Shaping a nanobody against a DUF192 domain-containing protein

A lysine, with its long hydrocarbon stem and charged tip, sits where a helix gives way to a short strand in the target, a DUF192 domain-containing protein from an unclassified Desulfotomaculum. Such a residue can offer a partner both nonpolar surface and a positive charge.

The target sequence was: MYYLLIDPAKKTVLAENLQIASNPLQRMSGLLGKNYLPYGEGLLLVPCNSIHTFFMRFPIDILFLDRFYKVLRIVENLQPYRLALHLKAFQTVELPAGTVCKLNTEVGSNLTLLKN

The binder, a nanobody of 126 residues, started as: QVQLVESGGGLVQAGDSLRLSCAASGRTSSIKLVAWFRQAPGKEREFVAAILAIAGLTYYADSVRGRFTISKDNAKNTVNLRMNSLKSEDTAIYYCAAARRVGYRLDSGDDVFDYWGQGTQVTVSS

Predicted starting complex, target first:
């Protein structure tokens, strides 16, 4: 099941093929085992207020969101073997590194998730 | 393969309305984005309006916002452009375009579109 994640105010598409990791095994697995994350792909972990990149092979961009998809915190280019969290976040999006910079995504942006 | 055929162009007076239709055939289930572009003589092709196939979200160029409306008729598998309050500067060949990917921006240029119609002429006399 794939979803579209957009920023309507900026008219930008953060992910065209976003997957949702909602069960505990999916959230723990994340992007492990992958060699890269192509532009247009991404992972929404829900519920989730923290992520780690241990044993990952590539950096990612992280968006911490509230339950209404408002961006609370952004971590760009999070390298492997790191930890990131935001205690007020309800859910977290993992995107290809450089997505935030290319699209100028900002804290406070209200995103929209649409079934694809 | 997807084929796009535009219709509804013609000669109208300034202030008139006109409705363009884009009929899609072939493997249309792969289409994510449909847009209208236009090209006046001696000018580069420019974005007019776009609609996301599934979500129905719409986007407009500033020059047509409030005057043009893009919509999708799922039953007829057509995308329509209703053009109100036409001006002489709206004179152009209007092209329907479709993309299998949305890309990074909904209002970007024509480089993401895989399929193009042959165009329909709209002429607005003053």
């Amino acid at each position: 099941m794939y979803y579209l994640l957009i920023d309507p105010a900026k008219k930008t598409v953060l992910a065209e093929n976003l997957q949702i990791a909602s069960n505990p095994l999916q959230r723990m697995s994340g992007l492990l085992g992958k060699n890269y994350l192509p532009y247009g792909e991404g992972l929404l972990l829900v519920p989730c207020n923290s992520i780690h990149t241990f044993f990952m092979r590539f950096p990612i961009d992280i968006l911490f969101l509230d339950r209404f998809y408002k961006v609370l915190r952004i971590v760009e280019n999070l390298q492997p073997y790191r930890l990131a969290l935001h205690l007020k976040a309800f859910q977290t999006v993992e995107l290809p590194a450089g997505t935030v910079c290319k699209l100028n995504t900002e804290v406070g942006s209200n995103l929209t998730l649409l079934k694809n | 393969q997807v084929q796009l055929v535009e219709s509804g162009g013609g000669l109208v007076q300034a202030g008139d309305s006109l409705r363009l239709s884009c009929a899609a055939s072939g493997r249309t289930s792969s289409i994510k984005l449909v847009a209208w572009f236009r090209q006046a003589p001696g000018k580069e092709r420019e974005f007019v309006a776009a609609i996301l196939a599934i979500a129905g979200l719409t986007y407009y160029a500033d020059s047509v916002r409030g005057r043009f409306t893009i919509s999708k008729d799922n039953a007829k598998n057509t995308v329509n452009l209703r053009m109100n309050s036409l001006k002489s500067e709206d004179t152009a060949i209007y092209y329907c375009a479709a993309a299998r990917r949305v890309g990074y921006r909904l209002d970007s240029g024509d480089d993401v579109f895989d399929y193009w119609g042959q165009g329909t002429q709209v002429t607005v006399s003053s």

All structures and binding effects described here were computed, and none was measured. Each trial made substitutions in the template, meaning the best design up to that point, and was judged against it. Residues are numbered sequentially along each chain, not by an antibody scheme.

Trial 1 made Lys32Leu/Leu57Val, in the binder loops CDR1 and CDR2, and was predicted to weaken binding. It removed a positive charge and shortened a nonpolar side chain. Neither the starting design nor this variant could be placed reliably on the target, so no contact explained the result.

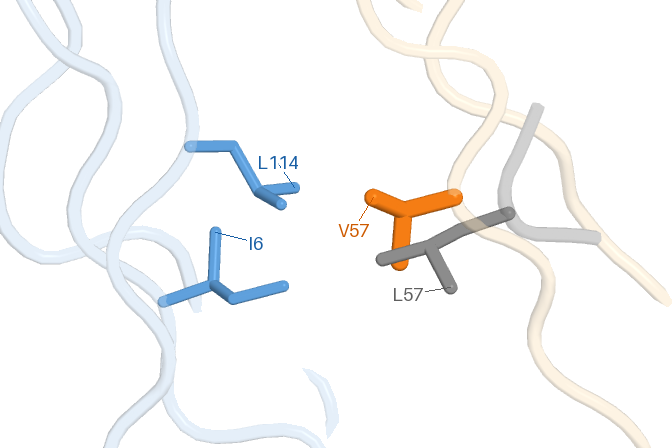
Leu57Val is shown with target Ile6 and Leu114, the old side chain in gray, the new one in orange and the target residues in blue. Throughout, dashed lines are the polar contacts of just the one model drawn; some don't hold up in repeat predictions, and the text doesn't count them.

In trial 2, Lys32Thr/Tyr104Val ranked lower than the starting design. Small branched residues replaced the CDR1 lysine and an aromatic ring in CDR3, and the binding mode stayed uncertain.

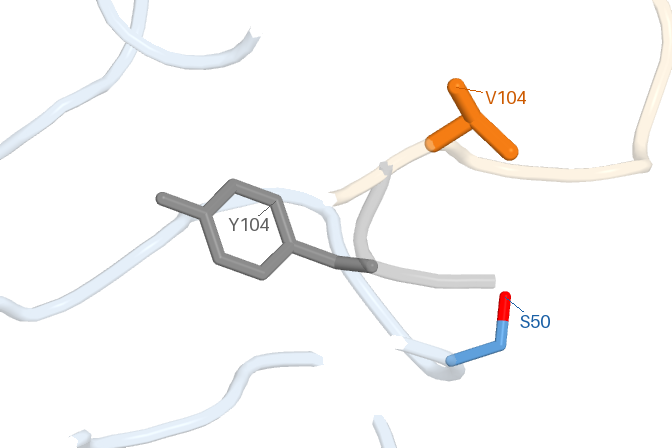
Tyr104Val appears with target Ser50, the old binder laid onto the new pose.

Trial 3 introduced Tyr104Lys/Leu106Ala, and the predicted effect was negative. Both substitutions reduced the nonpolar bulk of CDR3, which may have mattered, but there was no dependable complex in which to check.

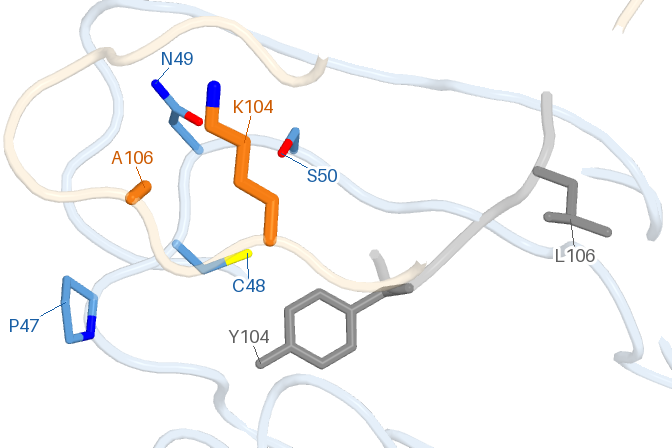
Tyr104Lys/Leu106Ala is drawn with target Pro47, Cys48, Asn49 and Ser50, the old binder laid onto the new pose.

The variant in trial 4, Lys32Trp/Asp107Gly, was expected to be a weaker binder. A large ring in CDR1 and a flexible glycine in CDR3 still gave no settled placement. The starting design remained the template.

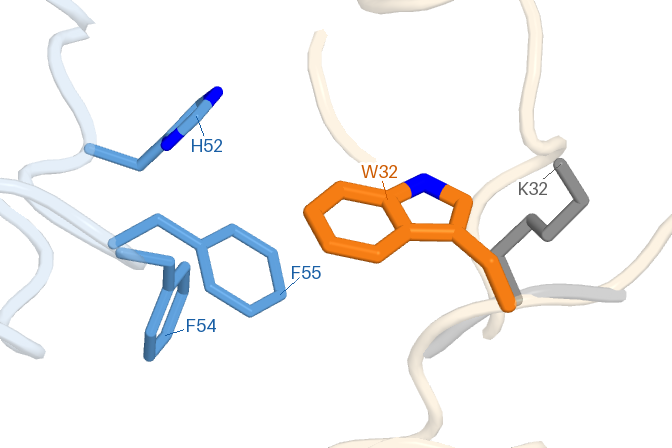
Lys32Trp is shown with target His52, Phe54 and Phe55, the old binder laid onto the new pose.

Trial 5 made Gly56Asp/Val102Tyr and was predicted to strengthen binding. The nanobody now took up a well-defined position. Its new Tyr102, in CDR3, lay against target Leu4, Val13 and Glu16, and its backbone formed a hydrogen bond to that glutamate. Asp56, in CDR2, made no consistent contact. A broad ring suits a nonpolar patch such as the one these leucine and valine residues form, so the tyrosine was the likelier contributor, although the two substitutions were not tested apart. Both were carried forward.

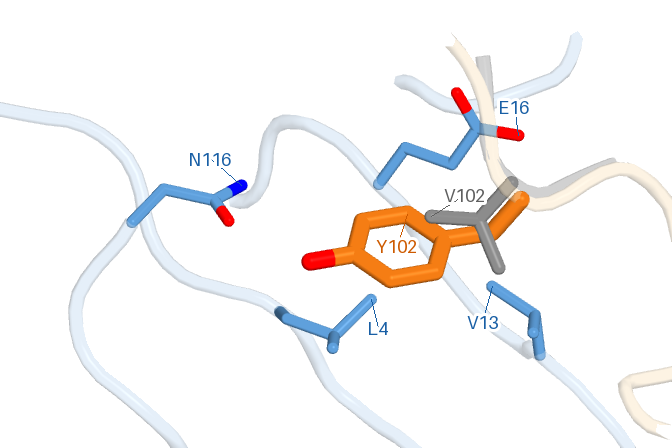
Val102Tyr is shown with target Leu4, Val13, Glu16 and Asn116.

In trial 6, Tyr104Phe/Arg105Phe ranked far lower than the template. Binder Tyr104 had formed a main-chain hydrogen bond with the backbone of target Val13 and another to target Tyr39, while resting against target Tyr39, Lys102 and Leu103. Binder Arg105 had leaned on target Thr12. With a hydroxyl and a charge removed from CDR3, the complex was no longer predicted reliably, and the loss could not be assigned to either position. The pair was dropped.

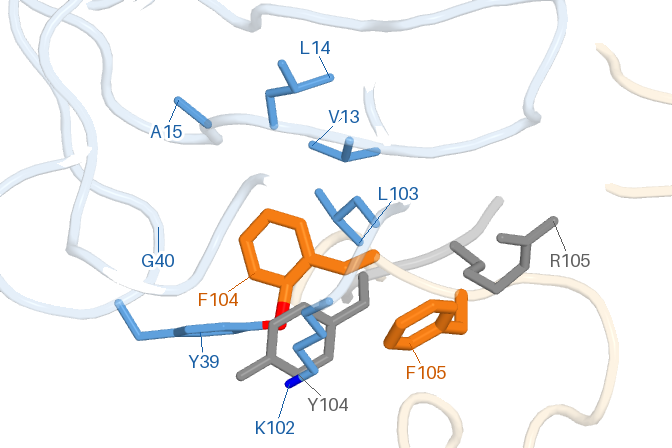
Tyr104Phe/Arg105Phe appears with target residues including Val13, Tyr39, Lys102 and Leu103.

Trial 7 introduced Leu57Ser/Leu106Ile, and the predicted effect was positive. Binder Leu57 had touched target Ile6, whereas the smaller serine only grazed target Leu114. In CDR3, Ile106 kept the leucine's contacts with target Lys11 and Val13 and its main-chain hydrogen bond with Lys11, and it also reached Ile6.

Elsewhere, binder Phe47 settled against target Lys11 and binder Tyr59 against target Pro8, while the salt bridge from binder Asp107 to Lys11 disappeared. The wider nonpolar packing may have outweighed the lost charge pair. This variant became the template.

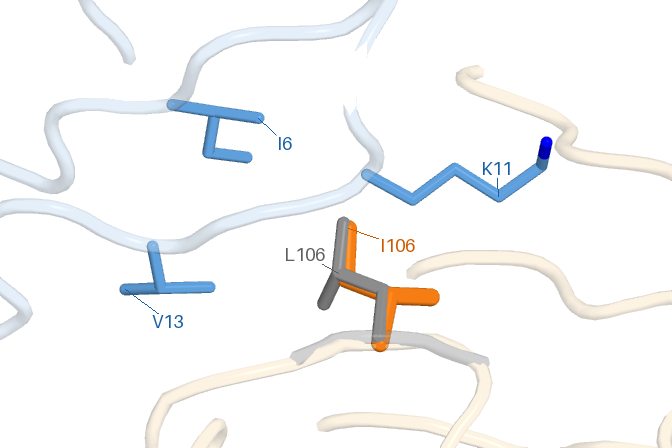
Leu106Ile is drawn with target Ile6, Lys11 and Val13.

Ser57Leu/Arg105Trp, in trial 8, was predicted to impair binding severely. Binder Arg105 had rested on target Thr12 and donated a hydrogen bond to the backbone of target Lys102, while Ser57 had made only glancing contact with target Leu114. The variant had no trustworthy placement and was discarded. Restoring leucine may have undone part of the previous gain, or tryptophan may have been too large for its position.

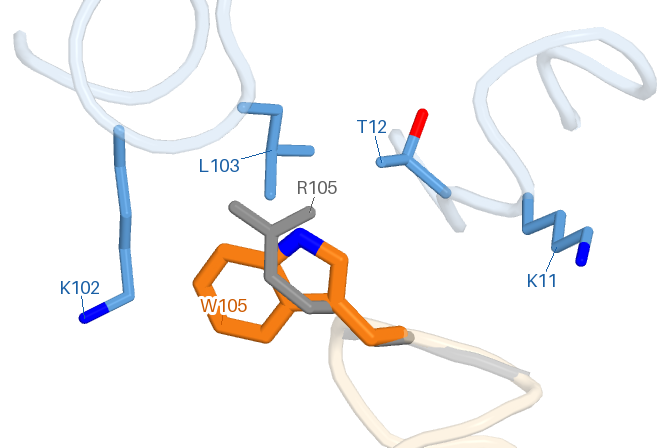
Arg105Trp is shown with target Lys11, Thr12, Lys102 and Leu103.

In trial 9, Ile54Val/Phe113Tyr ranked higher. In CDR2, Ile54 had only brushed target Lys115 and Asn116, at the end of the chain, but the shorter valine sat against target Leu114, a good partner for a nonpolar side chain. Binder Tyr59 gained a contact with target Ile6 as Ile106 lost it. Position 113, in CDR3, had no lasting target contact before or after, so any contribution from it was presumably indirect. Both substitutions entered the template.

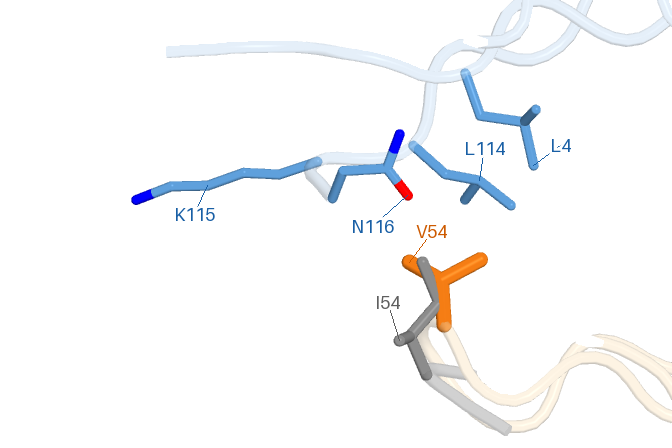
Ile54Val appears with target Leu4, Leu114, Lys115 and Asn116.

Trial 10 made Val54Leu/Tyr104Met and was predicted to weaken binding. Leucine at binder position 54 lost the contact with target Leu114. Met104 kept the tyrosine's main-chain bond with target Val13 and its packing against target Tyr39, Lys102 and Leu103. The cost could have come from the lost CDR2 contact or from trading a rigid ring for a flexible chain. The template was unchanged.

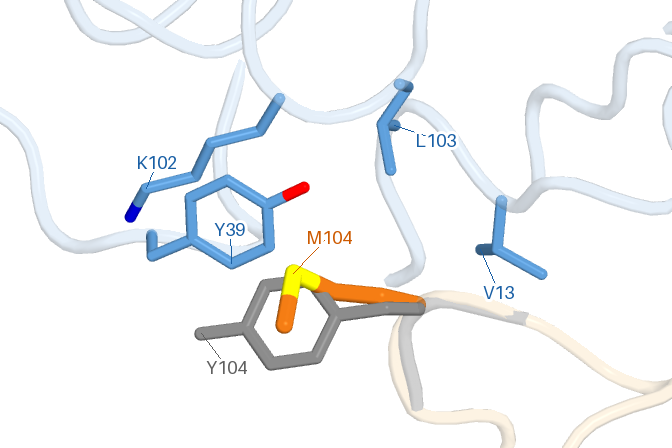
Tyr104Met is drawn with target Val13, Tyr39, Lys102 and Leu103.

For Tyr104Ile/Asp107Pro, in trial 11, the predicted effect was strongly negative. Binder Tyr104 had lain among target Tyr39, Lys102 and Leu103, and Asp107 against target Lys11, but the variant yielded no credible complex. Isoleucine lacks the reach of a ring, and proline restricts the backbone, so either might have disturbed the stretch of CDR3 that ran along the target strand. Neither was kept.

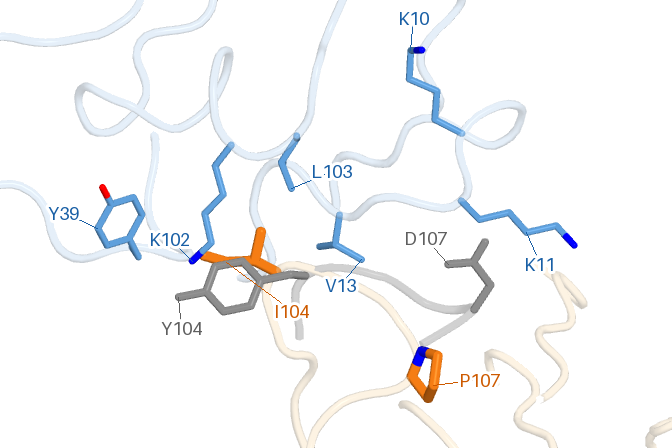
Tyr104Ile/Asp107Pro is shown with target Lys10, Lys11, Val13, Tyr39, Lys102 and Leu103.

The variant in trial 12, Tyr102Ile/Asp107Glu, was expected to be a much weaker binder. Ile102 still touched target Leu4 and Glu16, with a backbone hydrogen bond to the latter, but no longer reached Val13. Glu107 stayed against target Lys11 and added a salt bridge to it. Meanwhile, binder Phe47, Val54 and Tyr59 lost their respective contacts with target Lys11, Leu114 and Ile6. The new charge pair apparently could not make up for looser packing across the site, and the variant was set aside.

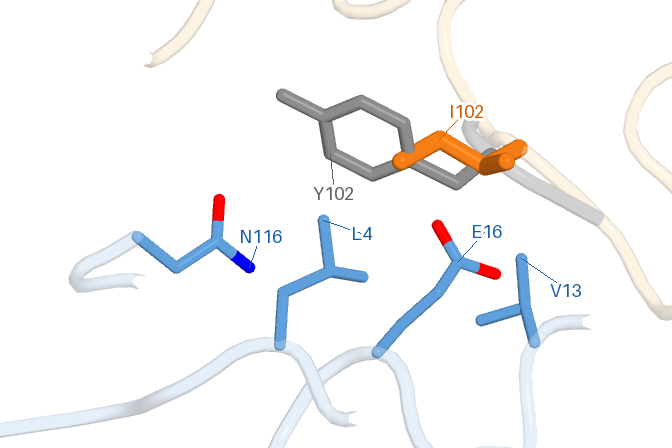
Tyr102Ile appears with target Leu4, Val13, Glu16 and Asn116.

In trial 13, Ala55Gly/Tyr102Leu ranked far lower. Binder Leu102 touched the same target residues as the tyrosine, Leu4, Val13 and Glu16, and its backbone bonded to Glu16. In CDR2, Gly55 gave up the alanine's faint contact with target Leu114, and Val54 also parted from that leucine. Binder Lys32 replaced Arg101 as the salt-bridge partner of Glu16. Leucine may have covered the patch less fully than a flat ring, or glycine may have loosened CDR2. The template stayed as it was.

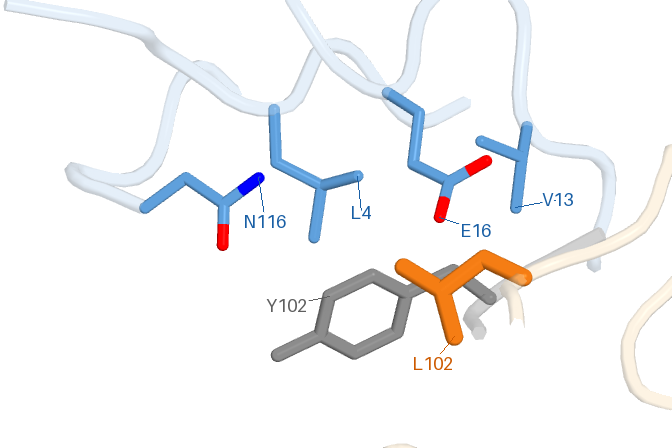
Tyr102Leu is drawn with target Leu4, Val13, Glu16 and Asn116.

Trial 14 introduced Val54Trp/Tyr59Lys and was predicted to weaken binding greatly. Both CDR2 residues had met nonpolar parts of the target, Val54 at Leu114 and Tyr59 at Ile6 and Pro8. The variant could not be positioned with any certainty and was not retained. Tryptophan may have crowded the first spot, and a charged lysine was plausibly a poor match for the second.

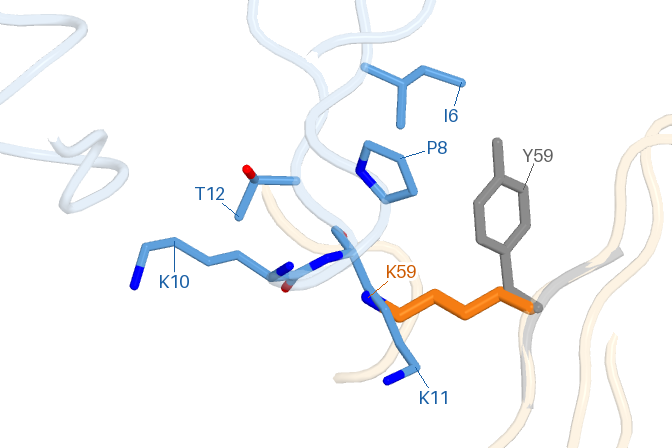
Tyr59Lys is shown with target Ile6, Pro8, Lys10, Lys11 and Thr12, the variant laid onto the earlier design's pose.

Tyr59Trp/Ile106Leu, in trial 15, had a large negative predicted effect. The bigger ring at binder position 59 left target Ile6 and Pro8 for Lys11, and binder Phe47 lost its own contact with that lysine. Val54 also came away from target Leu114. Leu106 preserved the main-chain bond with Lys11 and touched target Ile6, Lys11 and Val13. This pattern suggested that tryptophan displaced its neighbours, though a cost from leucine could not be excluded. Both were dropped.

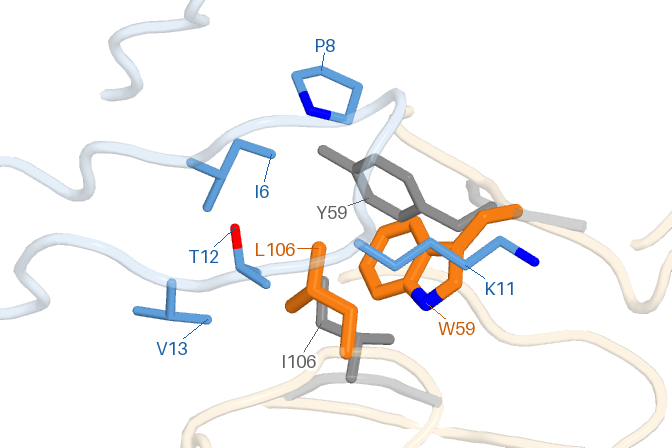
Tyr59Trp/Ile106Leu appears with target Ile6, Pro8, Lys11, Thr12 and Val13.

Trial 16 made Ser57Pro/Tyr102Pro and was predicted to impair binding sharply. Binder Ser57 had scarcely met target Leu114, but Tyr102 had covered target Leu4, Val13 and Glu16. Proline at 102 removed both the aromatic ring and the backbone amide hydrogen, and either proline could have bent its loop. No reliable binding mode remained, and the template was retained.

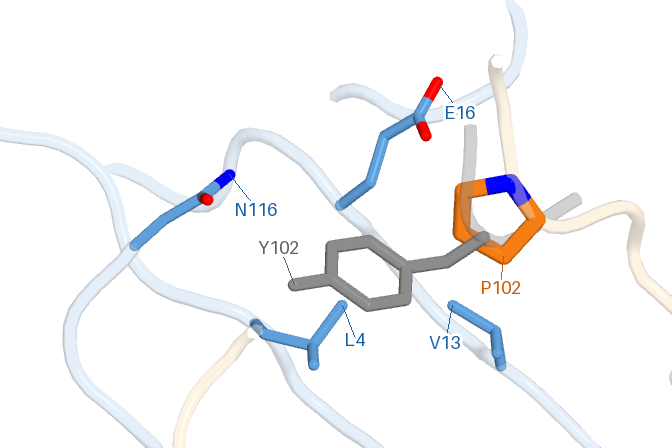
Tyr102Pro is drawn with target Leu4, Val13, Glu16 and Asn116.

In trial 17, Tyr104Phe/Arg105Phe ranked higher than the template. Binder Phe104 kept the main-chain bond with target Val13 and the packing against target Tyr39, Lys102 and Leu103, so these contacts did not need the hydroxyl. Phe105 gave up the arginine's hydrogen bond to the backbone of target Lys102, but lay against that residue and Leu103 as well as Thr12. A second ring on this helix plausibly buried more nonpolar surface, and both substitutions were kept.

The same pair had ranked far lower in trial 6, before the template acquired Leu57Ser/Leu106Ile and Ile54Val/Phe113Tyr. Its predicted effect therefore depended on the surrounding sequence, perhaps because those changes had steadied the binding mode.

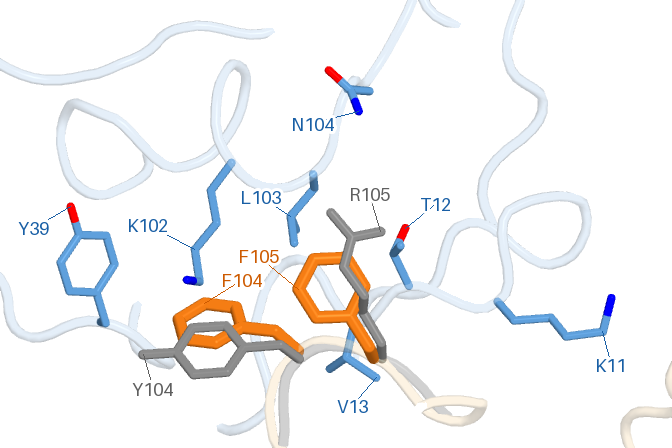
Tyr104Phe/Arg105Phe is shown with target residues including Thr12, Val13, Tyr39, Lys102 and Leu103.

The design from trial 17 was the best overall. It carried Ile54Val/Gly56Asp/Leu57Ser/Val102Tyr/Tyr104Phe/Arg105Phe/Leu106Ile/Phe113Tyr, had a confidently modelled interface, and was expected to be a far stronger binder than the starting design.

Its sequence was: QVQLVESGGGLVQAGDSLRLSCAASGRTSSIKLVAWFRQAPGKEREFVAAILAVADSTYYADSVRGRFTISKDNAKNTVNLRMNSLKSEDTAIYYCAAARRYGFFIDSGDDVYDYWGQGTQVTVSS

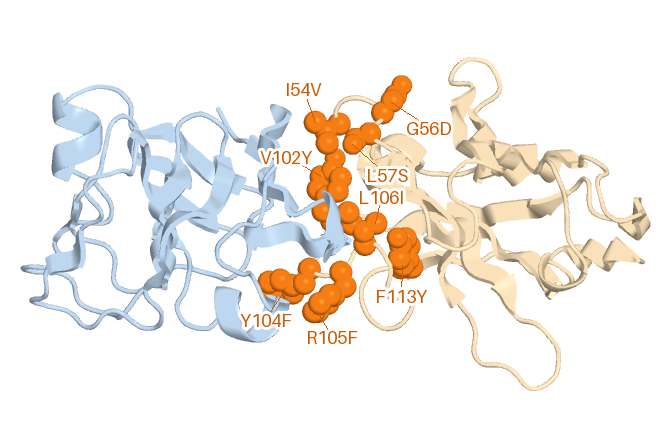
The whole final complex is shown with the target in pale blue, the binder in pale orange and the side chains that differ from the start as orange spheres.

Against this target, the predictions favored an interface carried by CDR3 positions 101 to 107. The backbones of binder residues 104 and 106 paired with the target strand at Val13 and Lys11, while target Glu16 took a salt bridge from Arg101 and hydrogen bonds from the backbones of Tyr102 and Gly103. The preferred side chains were tyrosine at 102 over target Leu4 and Val13, isoleucine at 106 beside Lys11, and, once the other substitutions were present, phenylalanines at 104 and 105 against target Lys102 and Leu103. Around this core, the favored designs had a compact Val54 on target Leu114, a small serine at 57, Tyr59 over target Ile6 and Pro8, and framework Phe47 against target Lys11.

Since substitutions always came in pairs, the warnings for single positions remain inferences. The predictions disfavored variants with a nonaromatic residue at binder position 102 or 104, proline at 57, 102 or 107, or tryptophan at 54, 59 or 105. At target Lys11, they favored keeping the backbone pairing and the surrounding packing over gaining a salt bridge to its charged tip.